User: The target is a dual OB-containing domain-containing protein from unclassified Quinella.

Target sequence: MKIFKLVILAVSAKHNNFCVAGVDIDSGKWIRPISERAEFEEAVPLEDLKYPDGSHVELLDVVEIKFSDQSADNPIQPENFFYNQKYFWQKVGRVTLQEVIDRRGYDLRDKIFYNNERSIFGADVEKVSTRESLLLLPVENLFIAVEQDKEHKKFFADFEYRGKKYFRFSVGDKAIGKKYETNGAGKYFLKESASVVFSLTNPFSANYQCYKMLAQIF

Starting binder sequence: QDDEDDLEFLKMSLAQRRKFHKWLMKNKRDDFEEVVDRMFNDDDFNEEEFEKAMKKFYRLYKRDLRQ

The two are predicted to dock like this:
Amino acid sequence: MKIFKLVILAVSAKHNNFCVAGVDIDSGKWIRPISERAEFEEAVPLEDLKYPDGSHVELLDVVEIKFSDQSADNPIQPENFFYNQKYFWQKVGRVTLQEVIDRRGYDLRDKIFYNNERSIFGADVEKVSTRESLLLLPVENLFIAVEQDKEHKKFFADFEYRGKKYFRFSVGDKAIGKKYETNGAGKYFLKESASVVFSLTNPFSANYQCYKMLAQIF
Amino acid sequence: QDDEDDLEFLKMSLAQRRKFHKWLMKNKRDDFEEVVDRMFNDDDFNEEEFEKAMKKFYRLYKRDLRQ
């Protein structure tokens, strides 16, 4: 059983489960804690995000988590590790994002997950010798595009990274939906400079594509 | 013919899925990307609904190949 202290850098929800990711405060390496219970499909149920005192995990919490010795062996998301569900997660502190950046830096790459598209074929990821599915990157000129599809709003990100423009990227950060829920369709300037956690999804079964998303915008 | 195409869709190899995806991006990009976006933005749109939409695209793909 291994114990890590993670700085929580992404919490995204779909339905009743959560995708949670953080960096080990000592090594700076990414870890995505996932439930051993198959019904949660490599996510974390809300009940497991509750500290013993009844409060919930928040971004930039330093959280002590006890992990199973068993690897998830996910070829797309190598950062996935089963946490031991016999133990509560323990809040042991908080840090600022700047402290994280000062200590470990950004995960600068020439490309956001292997190519310049919004997705990549999963078999092409499986061929790469050094795989990753989580990146903390600096972006410039971040806009949120809001679209209206009848009664449902959609949110996309346009931004610049290393001088290249990216358009219509998916946004998994739940705070963006809340921030723009009353806005009409349009493109809204959010930040001149932002730190963003990007994530790569597991492949969708029908087309075997892994999609890139902004999991957290700071 | 739709029933046959649907069965072929379910049995595609990875190489066949790559060819189909390339065709989607070349020929149906806007419509296809709208379906993908619903996976991320529409809480009622799950993997089953995605598969259903992809089957419709596959029928168009096969019709195009037969001509």

Model: All structures and binding outcomes here come from computation, not measurement.

User: Is V36D likely to make the binder stickier?

Model: No, likely far less sticky. Val36, in the binder's second helix, rests against the target's Tyr211. With aspartate, no reliable bound arrangement emerges, perhaps because burying a charge beside that ring is costly.

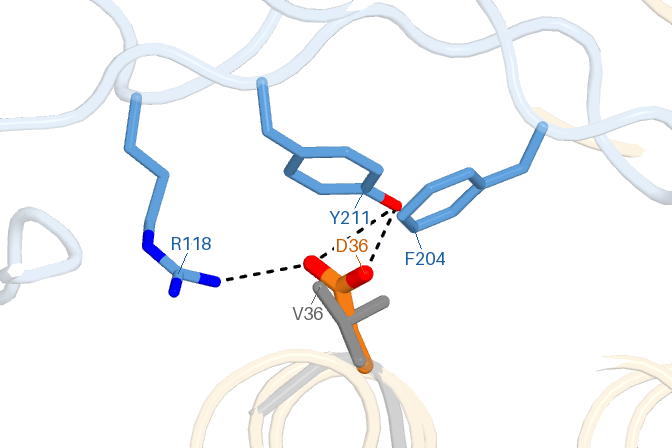
V36D near the target's Arg118, Phe204 and Tyr211, with the old side chain gray, the new one orange and target residues blue. Here and below, any dashes link polar atoms that lie close in one sampled model; the text goes by what most predictions agree on, which may be fewer bonds.

User: Does F45K give the target a stronger partner?

Model: No, a weaker one is predicted. The binder's loop residue Phe45 has no consistent target contact, and lysine only grazes the target's His15. The ring may instead support the binder's own fold.

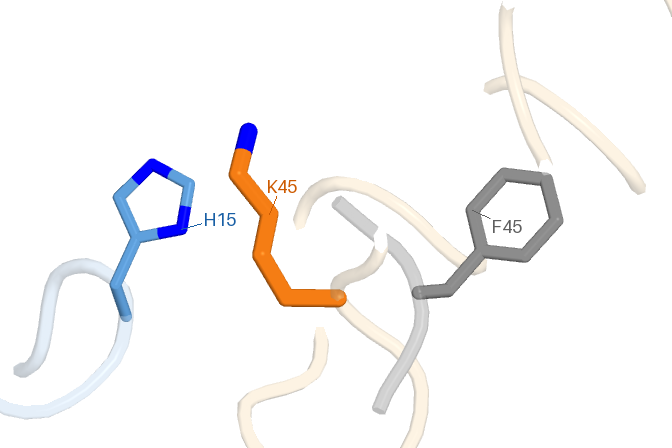
F45K near the target's His15, with the old binder overlaid on the new pose.

User: Does F32K weaken or strengthen the grip?

Model: It is predicted to weaken it greatly. Phe32, in the binder's second helix, only brushes the target's Asn207 and Tyr211, yet lysine leaves the binding position uncertain. Such light contacts hardly explain that, so the ring may brace the helices.

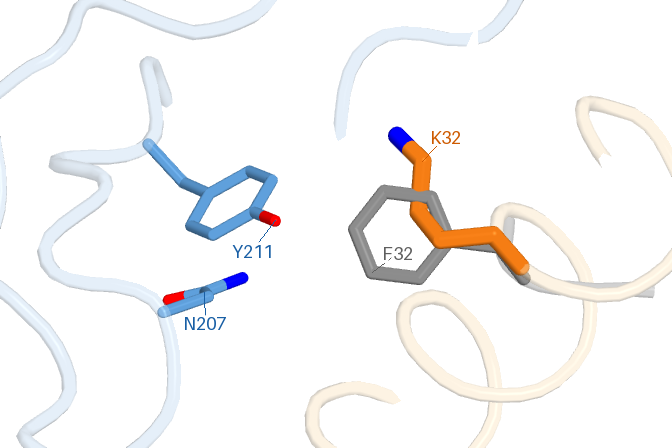
F32K beside the target's Asn207 and Tyr211.

User: Is R18N likely to make it stickier?

Model: Yes, likely stickier, so this variant becomes the baseline. Arg18, in the binder's second helix, lies against the target's Phe121 and forms a salt bridge with Asp124, but sits near the positive Lys127. Asparagine keeps the Phe121 contact and hydrogen-bonds to the target's Gln209, while the binder's His21 gains a hydrogen bond to Asn207. These bonds and reduced repulsion may outweigh the lost bridge.

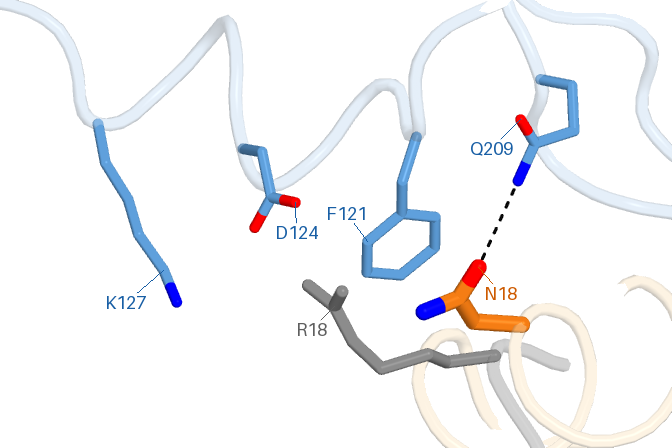
R18N among the target's Phe121, Asp124, Lys127 and Gln209.

User: Does D42G make a stronger partner than this baseline?

Model: No, a weaker one in the predictions. The binder's Asp42, in a loop, skims the target's His152, while glycine makes no lasting contact. Aspartate may help shape the loop.

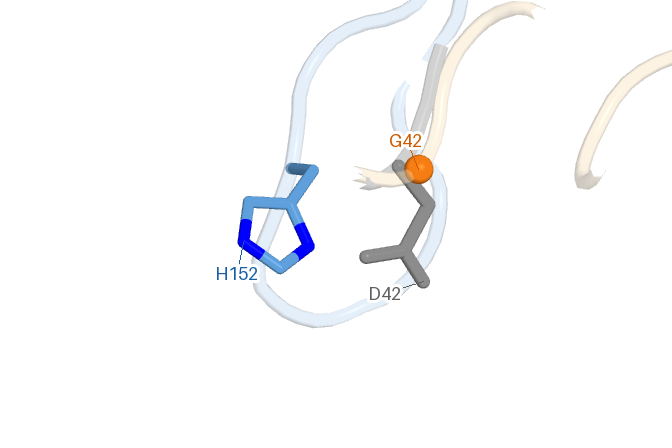
D42G near the target's His152.

User: How does E33N affect the grip?

Model: The modelled grip weakens sharply. Glu33, in the binder's second helix, lightly touches the target's Arg118 and Arg168, whereas asparagine reaches only Arg118. Losing a negative charge near these arginines plausibly matters even without close contact.

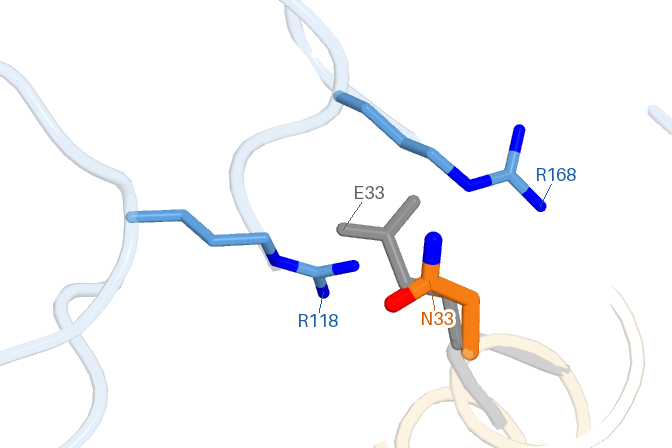
E33N beside the target's Arg118 and Arg168.

User: Is F50M likely to be stickier?

Model: No, likely much less sticky. Phe50, in the binder's third helix, sits against the target's Phe204 and Ala206, and methionine retains only Phe204. The binder's Arg17 gains contact with the target's Tyr208, and its Glu33 a salt bridge with Arg168, but these apparently cannot make up for the broad, rigid ring.

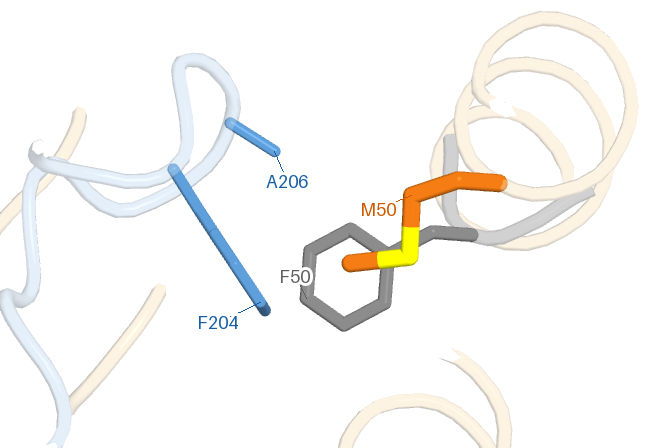
F50M beside the target's Phe204 and Ala206.

User: Does D42P give the target a stronger partner?

Model: No, a far weaker one is expected. Proline trades the light touch on the target's His152 for one on Ala13, and the binder's Phe45 settles against the target's His15. Both flexible glycine and rigid proline lose here, suggesting that aspartate supports a particular loop shape.

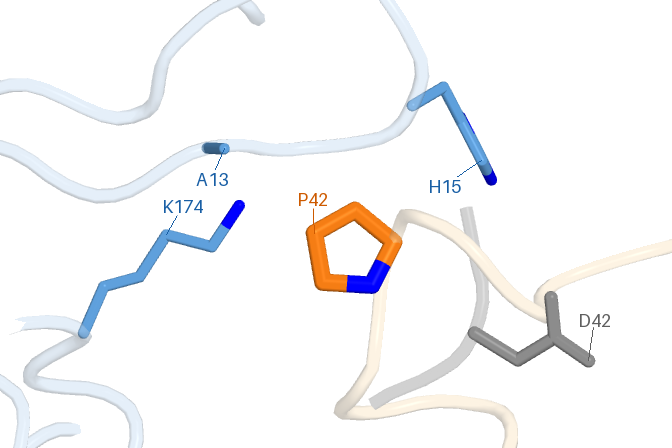
D42P with the target's Ala13, His15 and Lys174, the old binder overlaid on the new pose.

User: Does A15E weaken or strengthen the grip?

Model: It strengthens the predicted grip and joins R18N in the baseline. Alanine and glutamate both just graze the target's Phe121, so contacts don't explain the gain. A negative charge near the start of the binder's second helix may stabilize it.

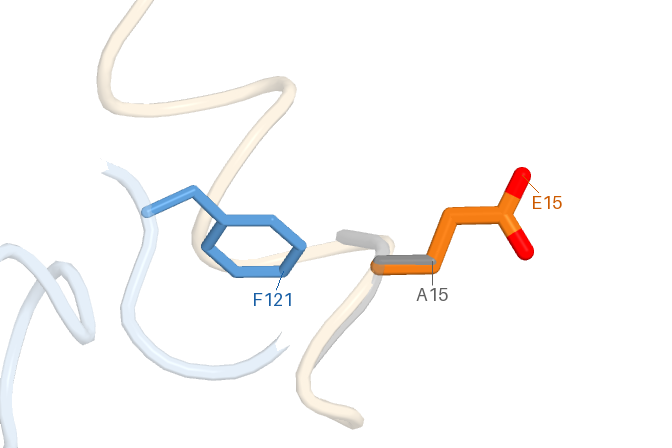
A15E beside the target's Phe121.

User: Is F32H likely to make the binder stickier?

Model: No, likely far less sticky. Histidine brushes the target's Asn207 and Tyr211 as phenylalanine does, but other contacts shift. The binder's Leu14 leaves the target's Phe121, and its Arg17 stops packing against Ala206 and Asn207, though it gains a hydrogen bond to Ala206's backbone. The binder's Glu47 also bonds to Ser205, and its Phe50 reaches Asn207. Taken with lysine, this suggests position 32 needs hydrophobic bulk to align the helices.

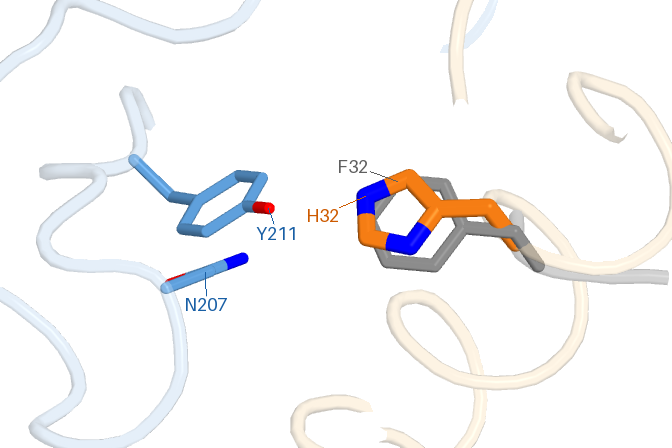
F32H beside the target's Asn207 and Tyr211.

User: Does F40Y make a stronger partner?

Model: No, a much weaker one is predicted. Phe40, in the binder's second helix, nestles among the target's Ser170, Thr201, Phe204, Tyr211 and Met213. Tyrosine yields no dependable complex, perhaps because this largely nonpolar pocket cannot accommodate its hydroxyl.

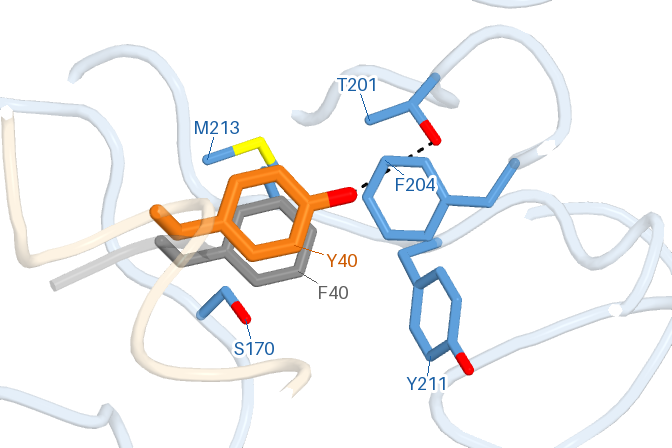
F40Y among the target's Ser170, Thr201, Phe204, Tyr211 and Met213.

User: What does N18F do to the grip?

Model: It greatly weakens the computed grip. Phenylalanine still meets the target's Phe121 but cannot hydrogen-bond to Gln209, and the binder's Leu14 loses contact with Phe121. Since asparagine outperforms arginine too, a compact polar side chain seems to fit best.

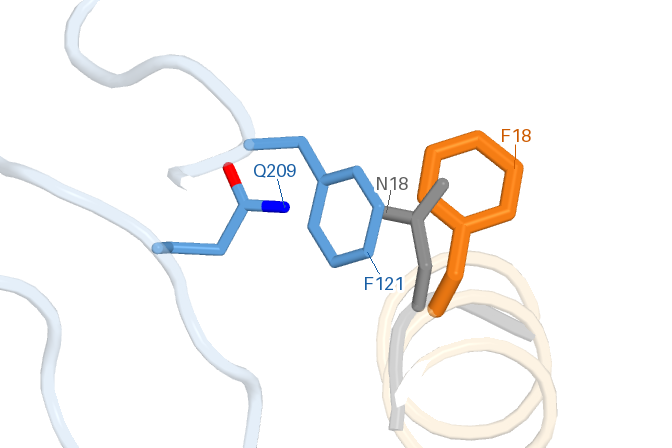
N18F beside the target's Phe121 and Gln209.

User: Is F40V likely to be stickier?

Model: No, likely much less sticky. Valine keeps the target's Ser170 and Met213 but misses Thr201, Phe204 and Tyr211, probably leaving the pocket underfilled. The binder's Leu14 also loses the target's Phe121, and its Asn41 loses Lys154.

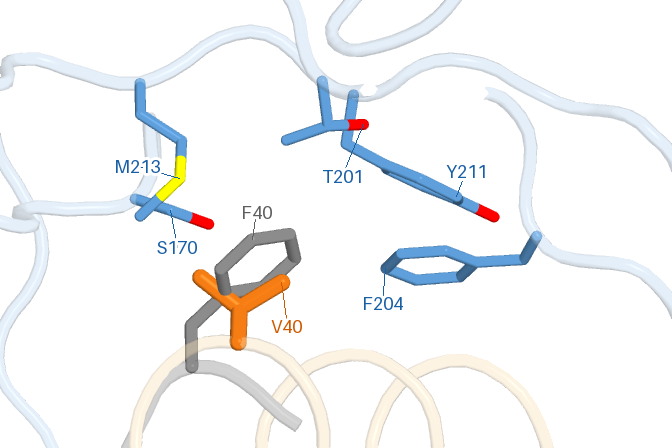
F40V among the target's Ser170, Thr201, Phe204, Tyr211 and Met213.

User: Does F40W give the target a stronger partner?

Model: No, a far weaker one in the predictions. Phenylalanine's pocket contacts give way to an uncertain placement of the binder. Tryptophan is probably too bulky, and together these swaps suggest a pocket closely matched to phenylalanine.

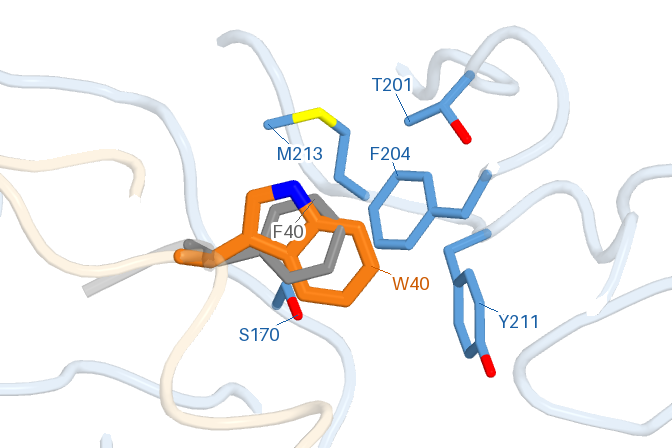
F40W among the target's Ser170, Thr201, Phe204, Tyr211 and Met213.

User: Does E34Q weaken or strengthen the grip?

Model: Neither: the predicted grip is essentially unchanged, and the baseline keeps Glu34. This residue in the binder's second helix forms a salt bridge with the target's Lys154 but lies near the negative Asp149. Glutamine only skims Lys154, so the lost attraction and lost repulsion may cancel.

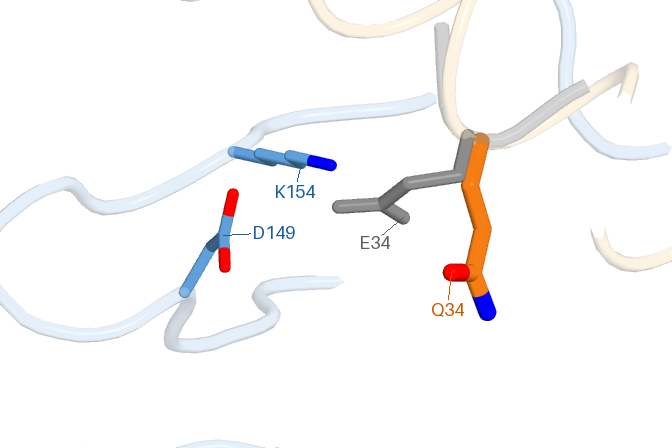
E34Q beside the target's Asp149 and Lys154.

User: Is F50L likely to make the binder stickier?

Model: No, likely far less sticky. Phenylalanine spans the target's Phe204 and Ala206, whereas leucine gives no convincing bound structure. As with methionine, hydrophobicity alone seems insufficient without the flat ring.

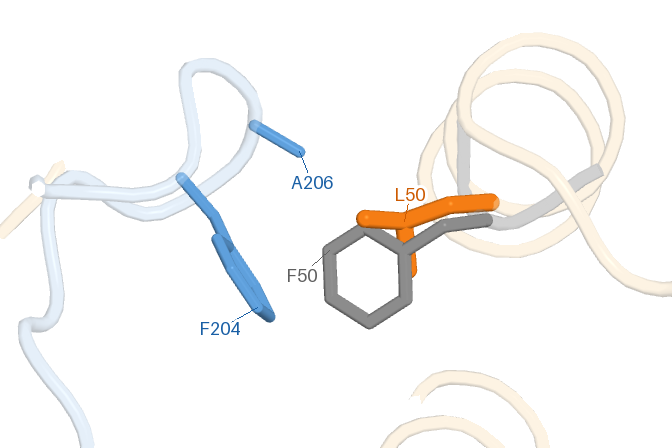
F50L beside the target's Phe204 and Ala206.

User: Does L14P make a stronger partner?

Model: Yes, a stronger one is predicted, and it becomes the baseline. Proline keeps leucine's contacts with the target's Phe121 and Tyr208, while the binder's Arg17 gains a hydrogen bond to the backbone of the target's Ala206. Proline often suits a helix's first turn, and may steady the start of the second helix here.

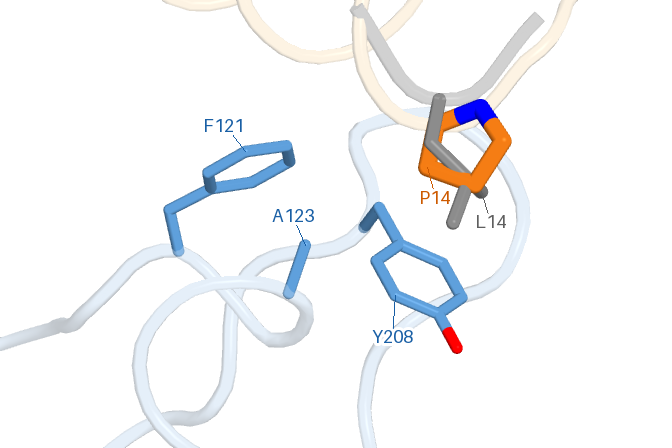
L14P among the target's Phe121, Ala123 and Tyr208.

User: Which design comes out best overall?

Model: The variant carrying R18N, A15E and L14P, which is predicted to bind far better than the starting design.

Final sequence: QDDEDDLEFLKMSPEQRNKFHKWLMKNKRDDFEEVVDRMFNDDDFNEEEFEKAMKKFYRLYKRDLRQ

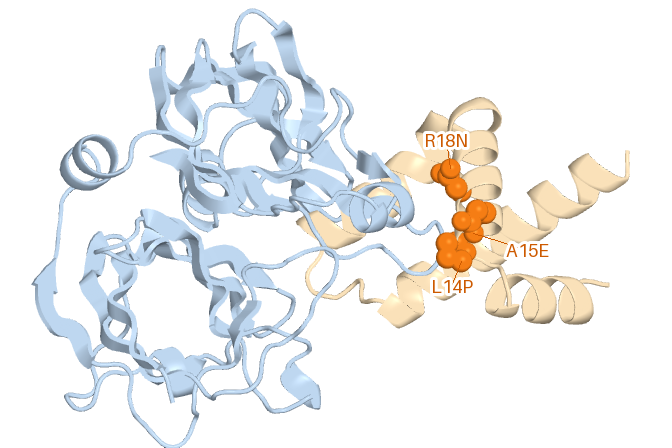
The whole final complex, with the target pale blue, the binder pale orange and side chains that differ from the start as orange spheres.

User: What does this target want from a binder?

Model: The predictions favor a hydrophobic center: the binder's Phe40 in the pocket lined by the target's Phe204, Tyr211 and Met213, Val36 against Tyr211, and Phe50 across Phe204 and Ala206. Phe32 and Phe45 seem to provide support despite little target contact.

At the start of the binder's second helix, they favor Pro14 against the target's Phe121 and Tyr208, Glu15 alongside, and a compact Asn18 bonding to Gln209. The binder's Glu33 suits the target's Arg118 and Arg168, while position 34 accepts glutamate or glutamine. The binder's Asp37 forms salt bridges with those arginines, and its Arg17, His21 and Asn41 supply hydrogen bonds, though no swap tests them.

The predictions argue against changing the size of Phe40, replacing Phe50 with a nonaromatic chain, putting polar or charged residues at 32, 36 or 45, removing the charge at 33, placing bulky residues at 18, or using glycine or proline at 42.